The target was a CAP domain-containing protein, with this sequence: MAELVNHARAEAGCPALRIDERLANAAQRHSADMAERNYFSHTSPDGASFVDRARAAGYPRPGGENIAKGQRSAEQVMESWMQSSGHRANILNCRFTALGMGLDTRGWVWTQVFGR

The starting binder was a nanobody, numbered sequentially rather than by an antibody scheme: QVQLVESGGGSVQAGGSLRLSCAASGRTSSLLSMAWFRQAPGKERENVAVIDLEDGDTYYAESVKGRFTISRDNAKNTVYLQMNSLKPEDTAVYYCAASDRVFPGPPPADEFEYWGQGTQVTVSS

The predicted pose of the binder on its target:
């Protein structure tokens, strides 16, 4: 996944993202929560946003989040995100420096969180 | 829930100035961006200015650069649009918008989750 994202970013003239474990922890927890509690939303049932979740994981400056459900490969999810203007805008945001990924295969729920 | 309330609209002669305000209330702690949009009759809503609420970076539509300034008062959860050297072409309903995302430049309207009701600005020649 990170290789696909950084390839697209290089083509757009953006710096490569580094993987951040704190963002990955937030992303994985959100994917697991969406699968466990059967919802699909940027907002958790308790009202938490991706900003709240990333800060709770210790990352101070989150900037964006993409989610997807049902795709069975990194390539499928990346293609879907790049076909959506909102998701693509996050991936191609040159102000971001960090990335975290999460996946829960109980519902094939993908979470991608970006940081500054 | 976030609520946005615009104020400061009105009528002014060409060359004049107006200052718009947008007060945010509710669950504002996770908001990362606020913006001004405008919509003239018969046209699509267009971005005017965007501000990053944490680092203060700003972006402007080309048509308003050098004339309009977006700013924020963190203590009041309020953003402003100072509009100088107004032209009849600036006549529109101006909308405040907010998002929990960070944008690399002026994004389209569908990237924003929260909207105010709008305030009319009319510039007479």
């Amino acid at each position: 996944m990170a290789e696909l994202v950084n390839h697209a970013r290089a083509e757009a003239g953006c710096p490569a993202l580094r993987i951040d474990e704190r963002l990955a922890n937030a992303a994985q927890r959100h994917s697991a929560d969406m699968a466990e509690r059967n919802y699909f939303s940027h907002t958790s049932p308790d009202g938490a946003s991706f900003v709240d979740r990333a800060r709770a994981a210790g990352y101070p400056r989150p900037g964006g989040e993409n989610i997807a459900k049902g795709q069975r490969s990194a390539e499928q999810v990346m293609e879907s995100w790049m076909q959506s203007s909102g998701h693509r805008a996050n991936i191609l945001n040159c102000r971001f420096t960090a990335l975290g990924m999460g996946l829960d295969t109980r519902g094939w729920v993908w979470t991608q969180v970006f940081g500054r | 829930q976030v609520q946005l309330v615009e104020s400061g609209g009105g009528s002014v002669q060409a060359g004049g100035s107006l200052r718009l305000s947008c007060a945010a209330s509710g669950r504002t702690s996770s908001l990362l961006s606020m913006a001004w949009f405008r919509q003239a009759p018969g046209k699509e809503r267009e971005n005017v200015a965007v501000i990053d609420l944490e680092d203060g970076d700003t972006y402007y539509a080309e048509s308003v650069k050098g004339r309009f300034t977006i700013s924020r008062d963190n203590a009041k959860n309020t953003v402003y649009l100072q509009m100088n050297s107004l032209k009849p072409e600036d006549t529109a309903v101006y909308y405040c918008a907010a998002s929990d995302r960070v944008f690399p430049g002026p994004p389209p309207a569908d990237e924003f989750e929260y909207w105010g009701q709008g305030t009319q600005v009319t510039v007479s020649s």

All structures and binding effects here were predicted, not measured, and may be mistaken.

The first variant combined D100E and F103E in CDR3, and predicted affinity fell. In the starting design, D100 lay against the target's F50, and the backbone of F103 hydrogen-bonded to target R95. The variant could not be placed reliably, so its contacts were unknown, and either the longer acid or the exchange of a ring for a charge could have been responsible. The starting design remained the template, the sequence on which further replacements were made.

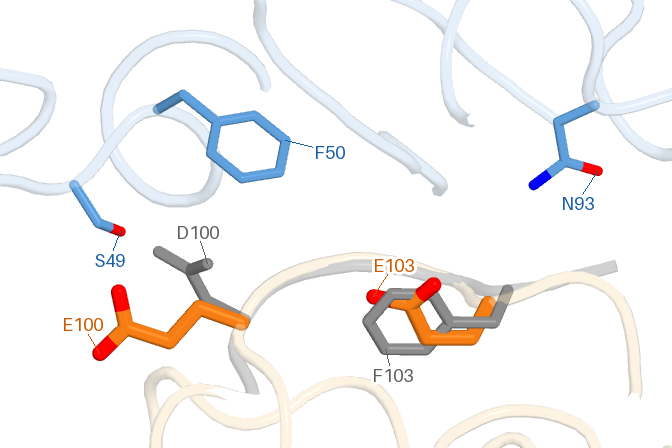
D100E and F103E are shown near target S49, F50 and N93, with old side chains in gray, new ones in orange and target residues in blue. Throughout, dashed lines are the polar contacts of just the one model drawn; the text goes by what most predictions agree on, which may be fewer bonds.

With P106L and D110E, also in CDR3, predicted affinity rose. Neither position touched the target consistently before or after, so the contacts did not explain the gain. An effect on the loop's shape was possible, but neither replacement could be credited separately. Both were carried into the template.

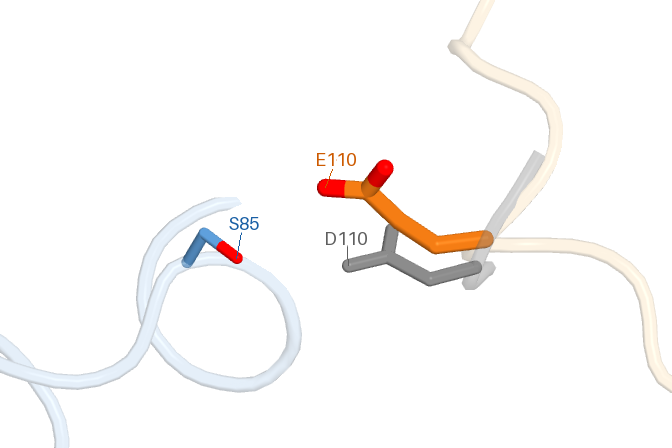
D110E is shown with target S85.

R101L, in the same loop, made the modelled interaction much weaker. The template's arginine hydrogen-bonded to target N90 and to the backbone of target G86. A leucine side chain has no hydrogen-bond donors, which probably explained why no convincing complex emerged. R101 was kept.

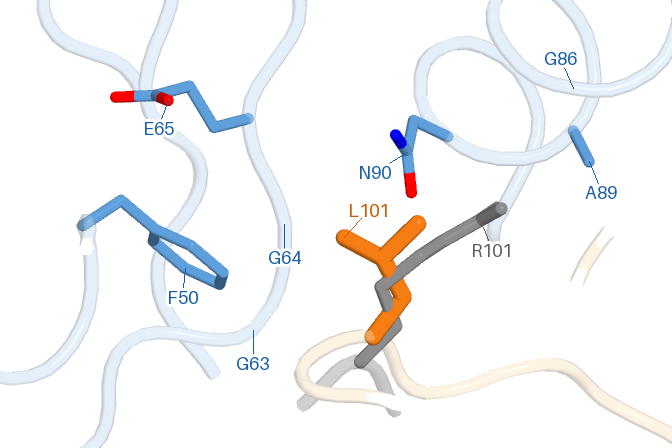
R101L is shown among target residues including F50, E65, G86 and N90.

Pairing R27S in CDR1 with D52F in CDR2 decreased predicted affinity sharply. R27 had rested on target G47, hydrogen-bonded to its backbone and formed a salt bridge with the target's D52. The binder's own D52 had paired with target R95 and R116. The new arrangement was uncertain, but neither serine nor phenylalanine could form those salt bridges, so either loss might have mattered. The template stayed as it was.

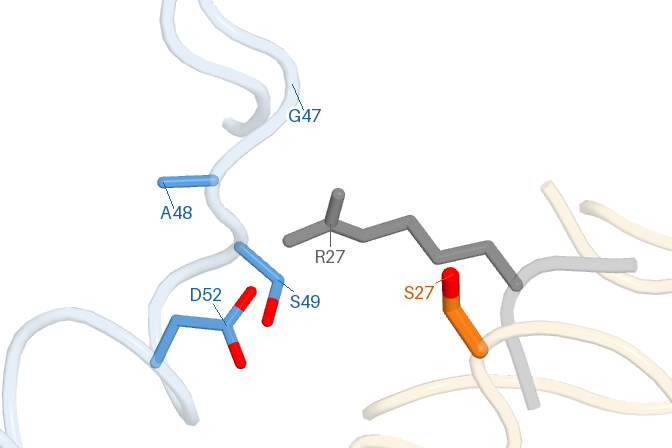
R27S is shown beside target G47, A48, S49 and D52.

Y59R in CDR2 and V102T in CDR3 were together expected to reduce affinity greatly. Y59 only grazed target R95, whereas V102 nestled among target G63, R95, F96 and R116, its backbone hydrogen-bonding to N93 and to the backbone of G63. Threonine is about the size of valine but would bring a hydroxyl into that packed site, and an arginine at 59 might be repelled by R95. With no dependable structure for the variant, both ideas remained inferences, and neither replacement was retained.

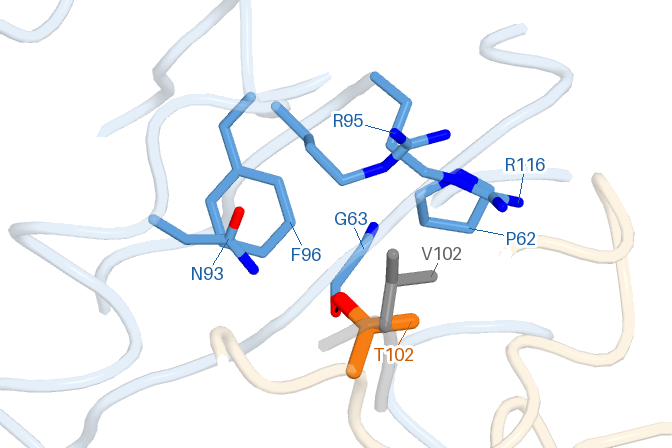
V102T is shown with target G63, N93, R95, F96 and R116.

The next variant carried R27W and S30Q in CDR1, and its predicted affinity fell steeply. In the template, R27 engaged target G47 and D52 while S30 sat against target V51. Tryptophan would give up the salt bridge, and glutamine might crowd a spot suited to serine, although the model could not settle where either went. The pair was dropped.

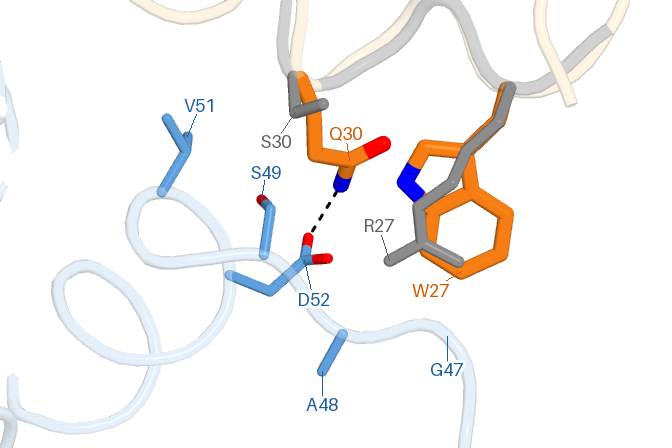
R27W and S30Q are shown near target G47, V51 and D52.

D100V, alone in CDR3, produced a large decrease in predicted affinity. Since the aspartate leaned on target F50, a hydrophobic side chain might have seemed a reasonable match, yet the binding geometry became uncertain. The earlier variant containing D100E had also lost ground, so aspartate's particular combination of short reach and polarity may have suited this part of the loop. D100 stayed.

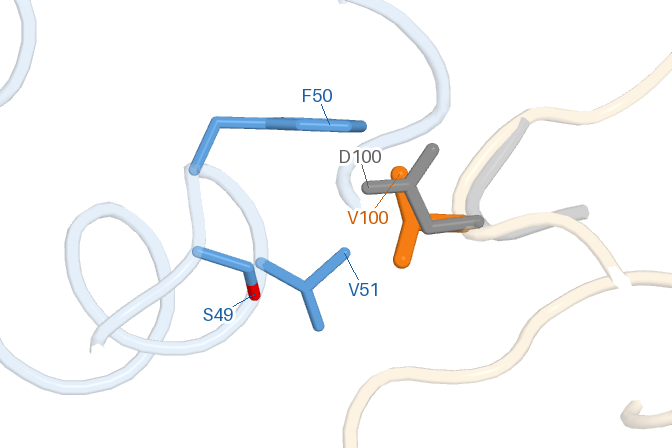
D100V is shown next to target S49, F50 and V51.

When Y59D was introduced in CDR2, the modelled interaction got far weaker. The tyrosine had made only glancing contact with target R95, and although an acid could in principle pair with that arginine, no reliable complex was obtained. So marginal a contact did not explain the size of the loss. The ring may have supported the nanobody's own structure, a role that the earlier arginine might also have failed to fill. The template kept Y59.

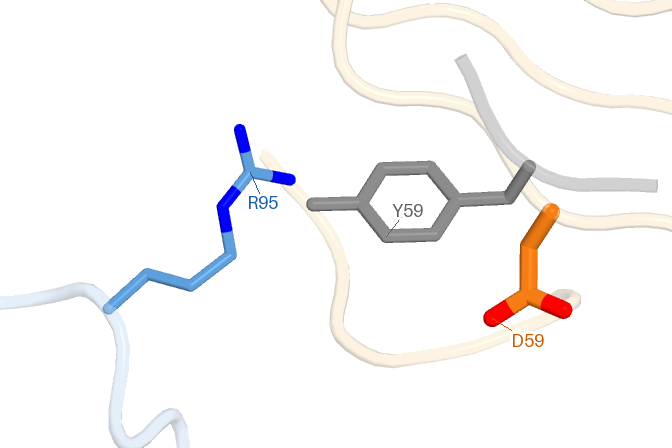
Y59D is shown with target R95.

The CDR3 replacement F103W was expected to reduce affinity substantially. F103 bonded to target R95 through its backbone, which tryptophan could in principle do too, but the variant had no well-defined position on the target. Perhaps the larger ring could not be accommodated without moving that backbone. Phenylalanine was retained.

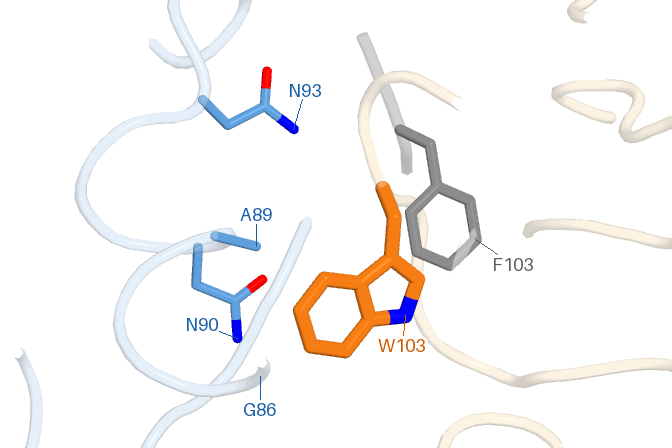
F103W is shown alongside target G86, A89, N90 and N93.

Further along CDR3, E111T caused predicted affinity to fall a long way. The glutamate had merely brushed target S85 and G86, and the threonine's contacts could not be established. The interface offered little explanation, though a shorter, branched, uncharged residue might have altered how the loop folded. The template was unchanged.

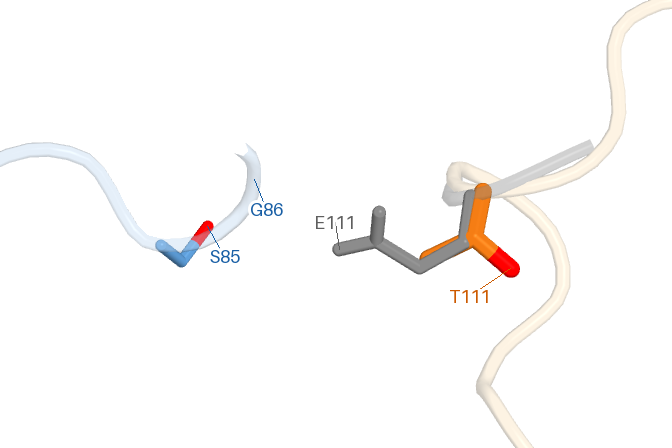
E111T is shown near target S85 and G86.

Y59W in CDR2 came together with F103P in CDR3, and the modelled interaction became much weaker. Both original residues met target R95, Y59 lightly and F103 through a backbone hydrogen bond. Proline restricts the backbone and lacks an amide hydrogen, so it could have disturbed that bond. The bulkier ring at 59 could also have contributed, and the predicted complex was too uncertain to distinguish the two. Neither was carried forward.

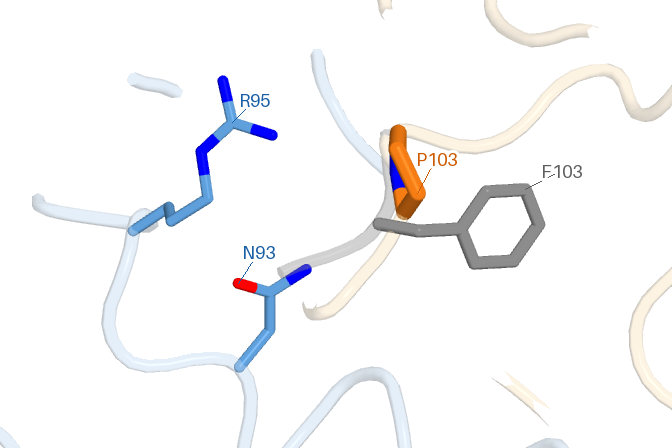
F103P is shown with target N93 and R95.

For the CDR1 pair R27L and L32W, predicted affinity decreased greatly. L32 had fitted against target V51 and G63, where tryptophan may have been too large, and leucine at 27 could not reproduce arginine's polar bonds to target G47 and D52. No trustworthy placement was found, and the template stood. Every variant lacking R27 had fared poorly, but always in the company of a second replacement.

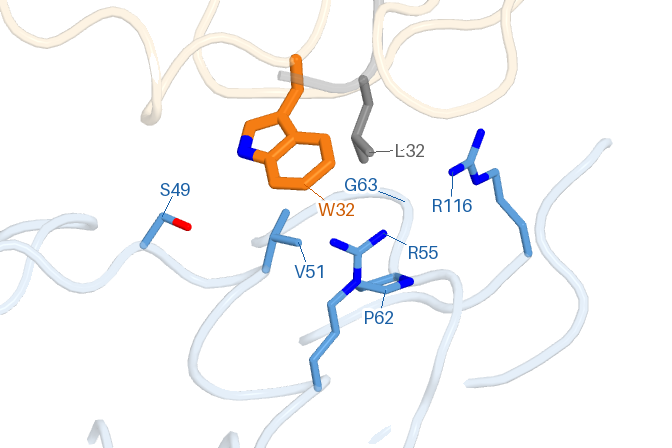
L32W is shown among target residues including V51, R55, G63 and R116.

D55E lengthened a CDR2 side chain by one methylene, and predicted affinity fell. The glutamate preserved the aspartate's salt bridges to target R61, R95 and R116 and even added packing against R116, so the contacts did not account for the decline. A more flexible side chain may have cost more to hold in place where the shorter one already reached its partners. D55 was kept.

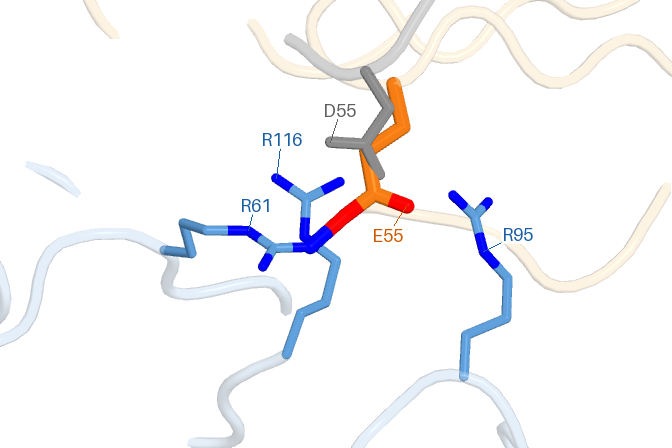
D55E is shown with target R61, R95 and R116.

Combining S30K in CDR1 with R101K in CDR3 was expected to reduce affinity severely. S30 had touched target V51, and R101 had hydrogen-bonded to target G86 and N90, but neither lysine could be located with confidence. At 101, lysine kept the charge without arginine's flat array of donors, which, like R101L, was consistent with a need for the guanidinium group. A long side chain at 30 could also have been at fault, and both replacements were discarded.

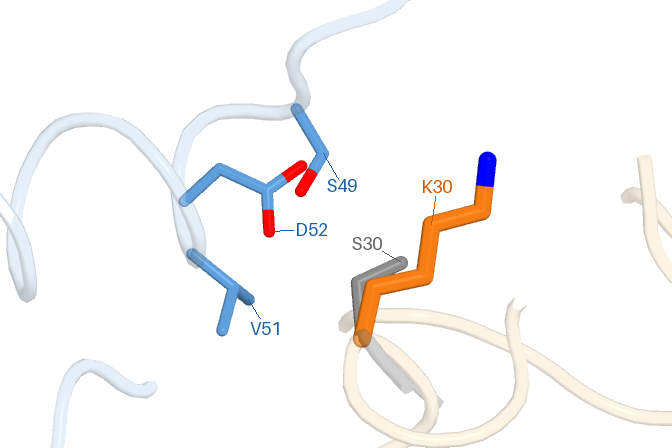
S30K is shown beside target S49, V51 and D52.

With P104N in CDR3, predicted affinity increased greatly. The proline had rested against target N93, whereas the asparagine lay against target R95, and elsewhere the binder's L32 lost its contact with target G63. No new hydrogen bond appeared for the asparagine. Releasing proline's constraint may have let the loop settle more comfortably around R95, which the neighbouring V102 and F103 already engaged. This variant became the template.

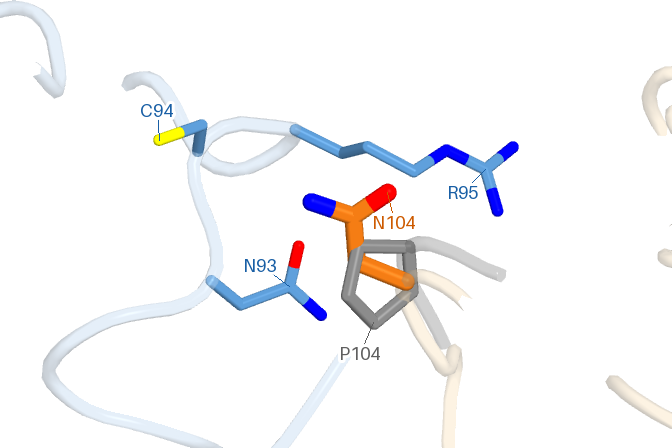
P104N is shown near target N93, C94 and R95.

The best design overall carried P104N, P106L and D110E, with a confidently modelled interface and a predicted affinity far above that of the start. Its sequence was: QVQLVESGGGSVQAGGSLRLSCAASGRTSSLLSMAWFRQAPGKERENVAVIDLEDGDTYYAESVKGRFTISRDNAKNTVYLQMNSLKPEDTAVYYCAASDRVFNGLPPAEEFEYWGQGTQVTVSS

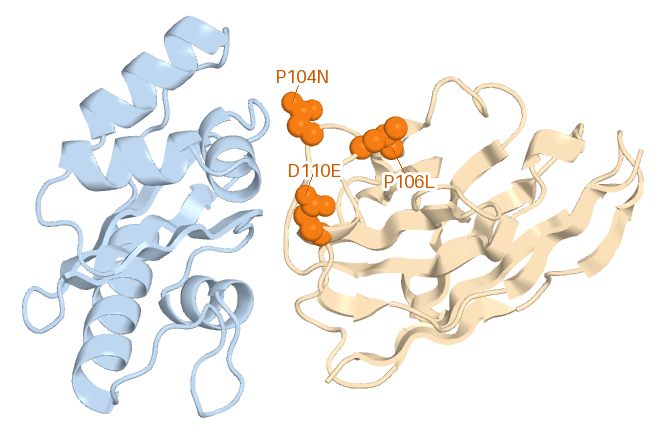
The whole final complex is shown with the target in pale blue, the binder in pale orange and the side chains changed by P104N, P106L and D110E as orange spheres.

Taken together, the predictions favored a binder that met the target's arginines with an acidic CDR2. Binder D52, E54, D55 and D57 formed salt bridges across the patch made by target R55, R61, R95 and R116, with aspartate preferred to glutamate at 55. In CDR3, they favored aspartate at 100 against target F50, arginine at 101 to bond with target G86 and N90, and a compact valine at 102 with its backbone paired to target G63. Phenylalanine was preferred to tryptophan at 103, and asparagine strongly to proline at 104, beside target R95. L106 and E110 helped as a pair without any persistent contact.

In CDR1, the favored design had R27 opposite the target's D52, with a small S30 and an aliphatic L32 against target V51, although these positions, like 52 and 102, were changed only in pairs. The predictions argued against removing charged or hydrogen-bonding partners, enlarging side chains that already fitted, and assuming that lightly contacting binder residues such as Y59 and E111 were free to change.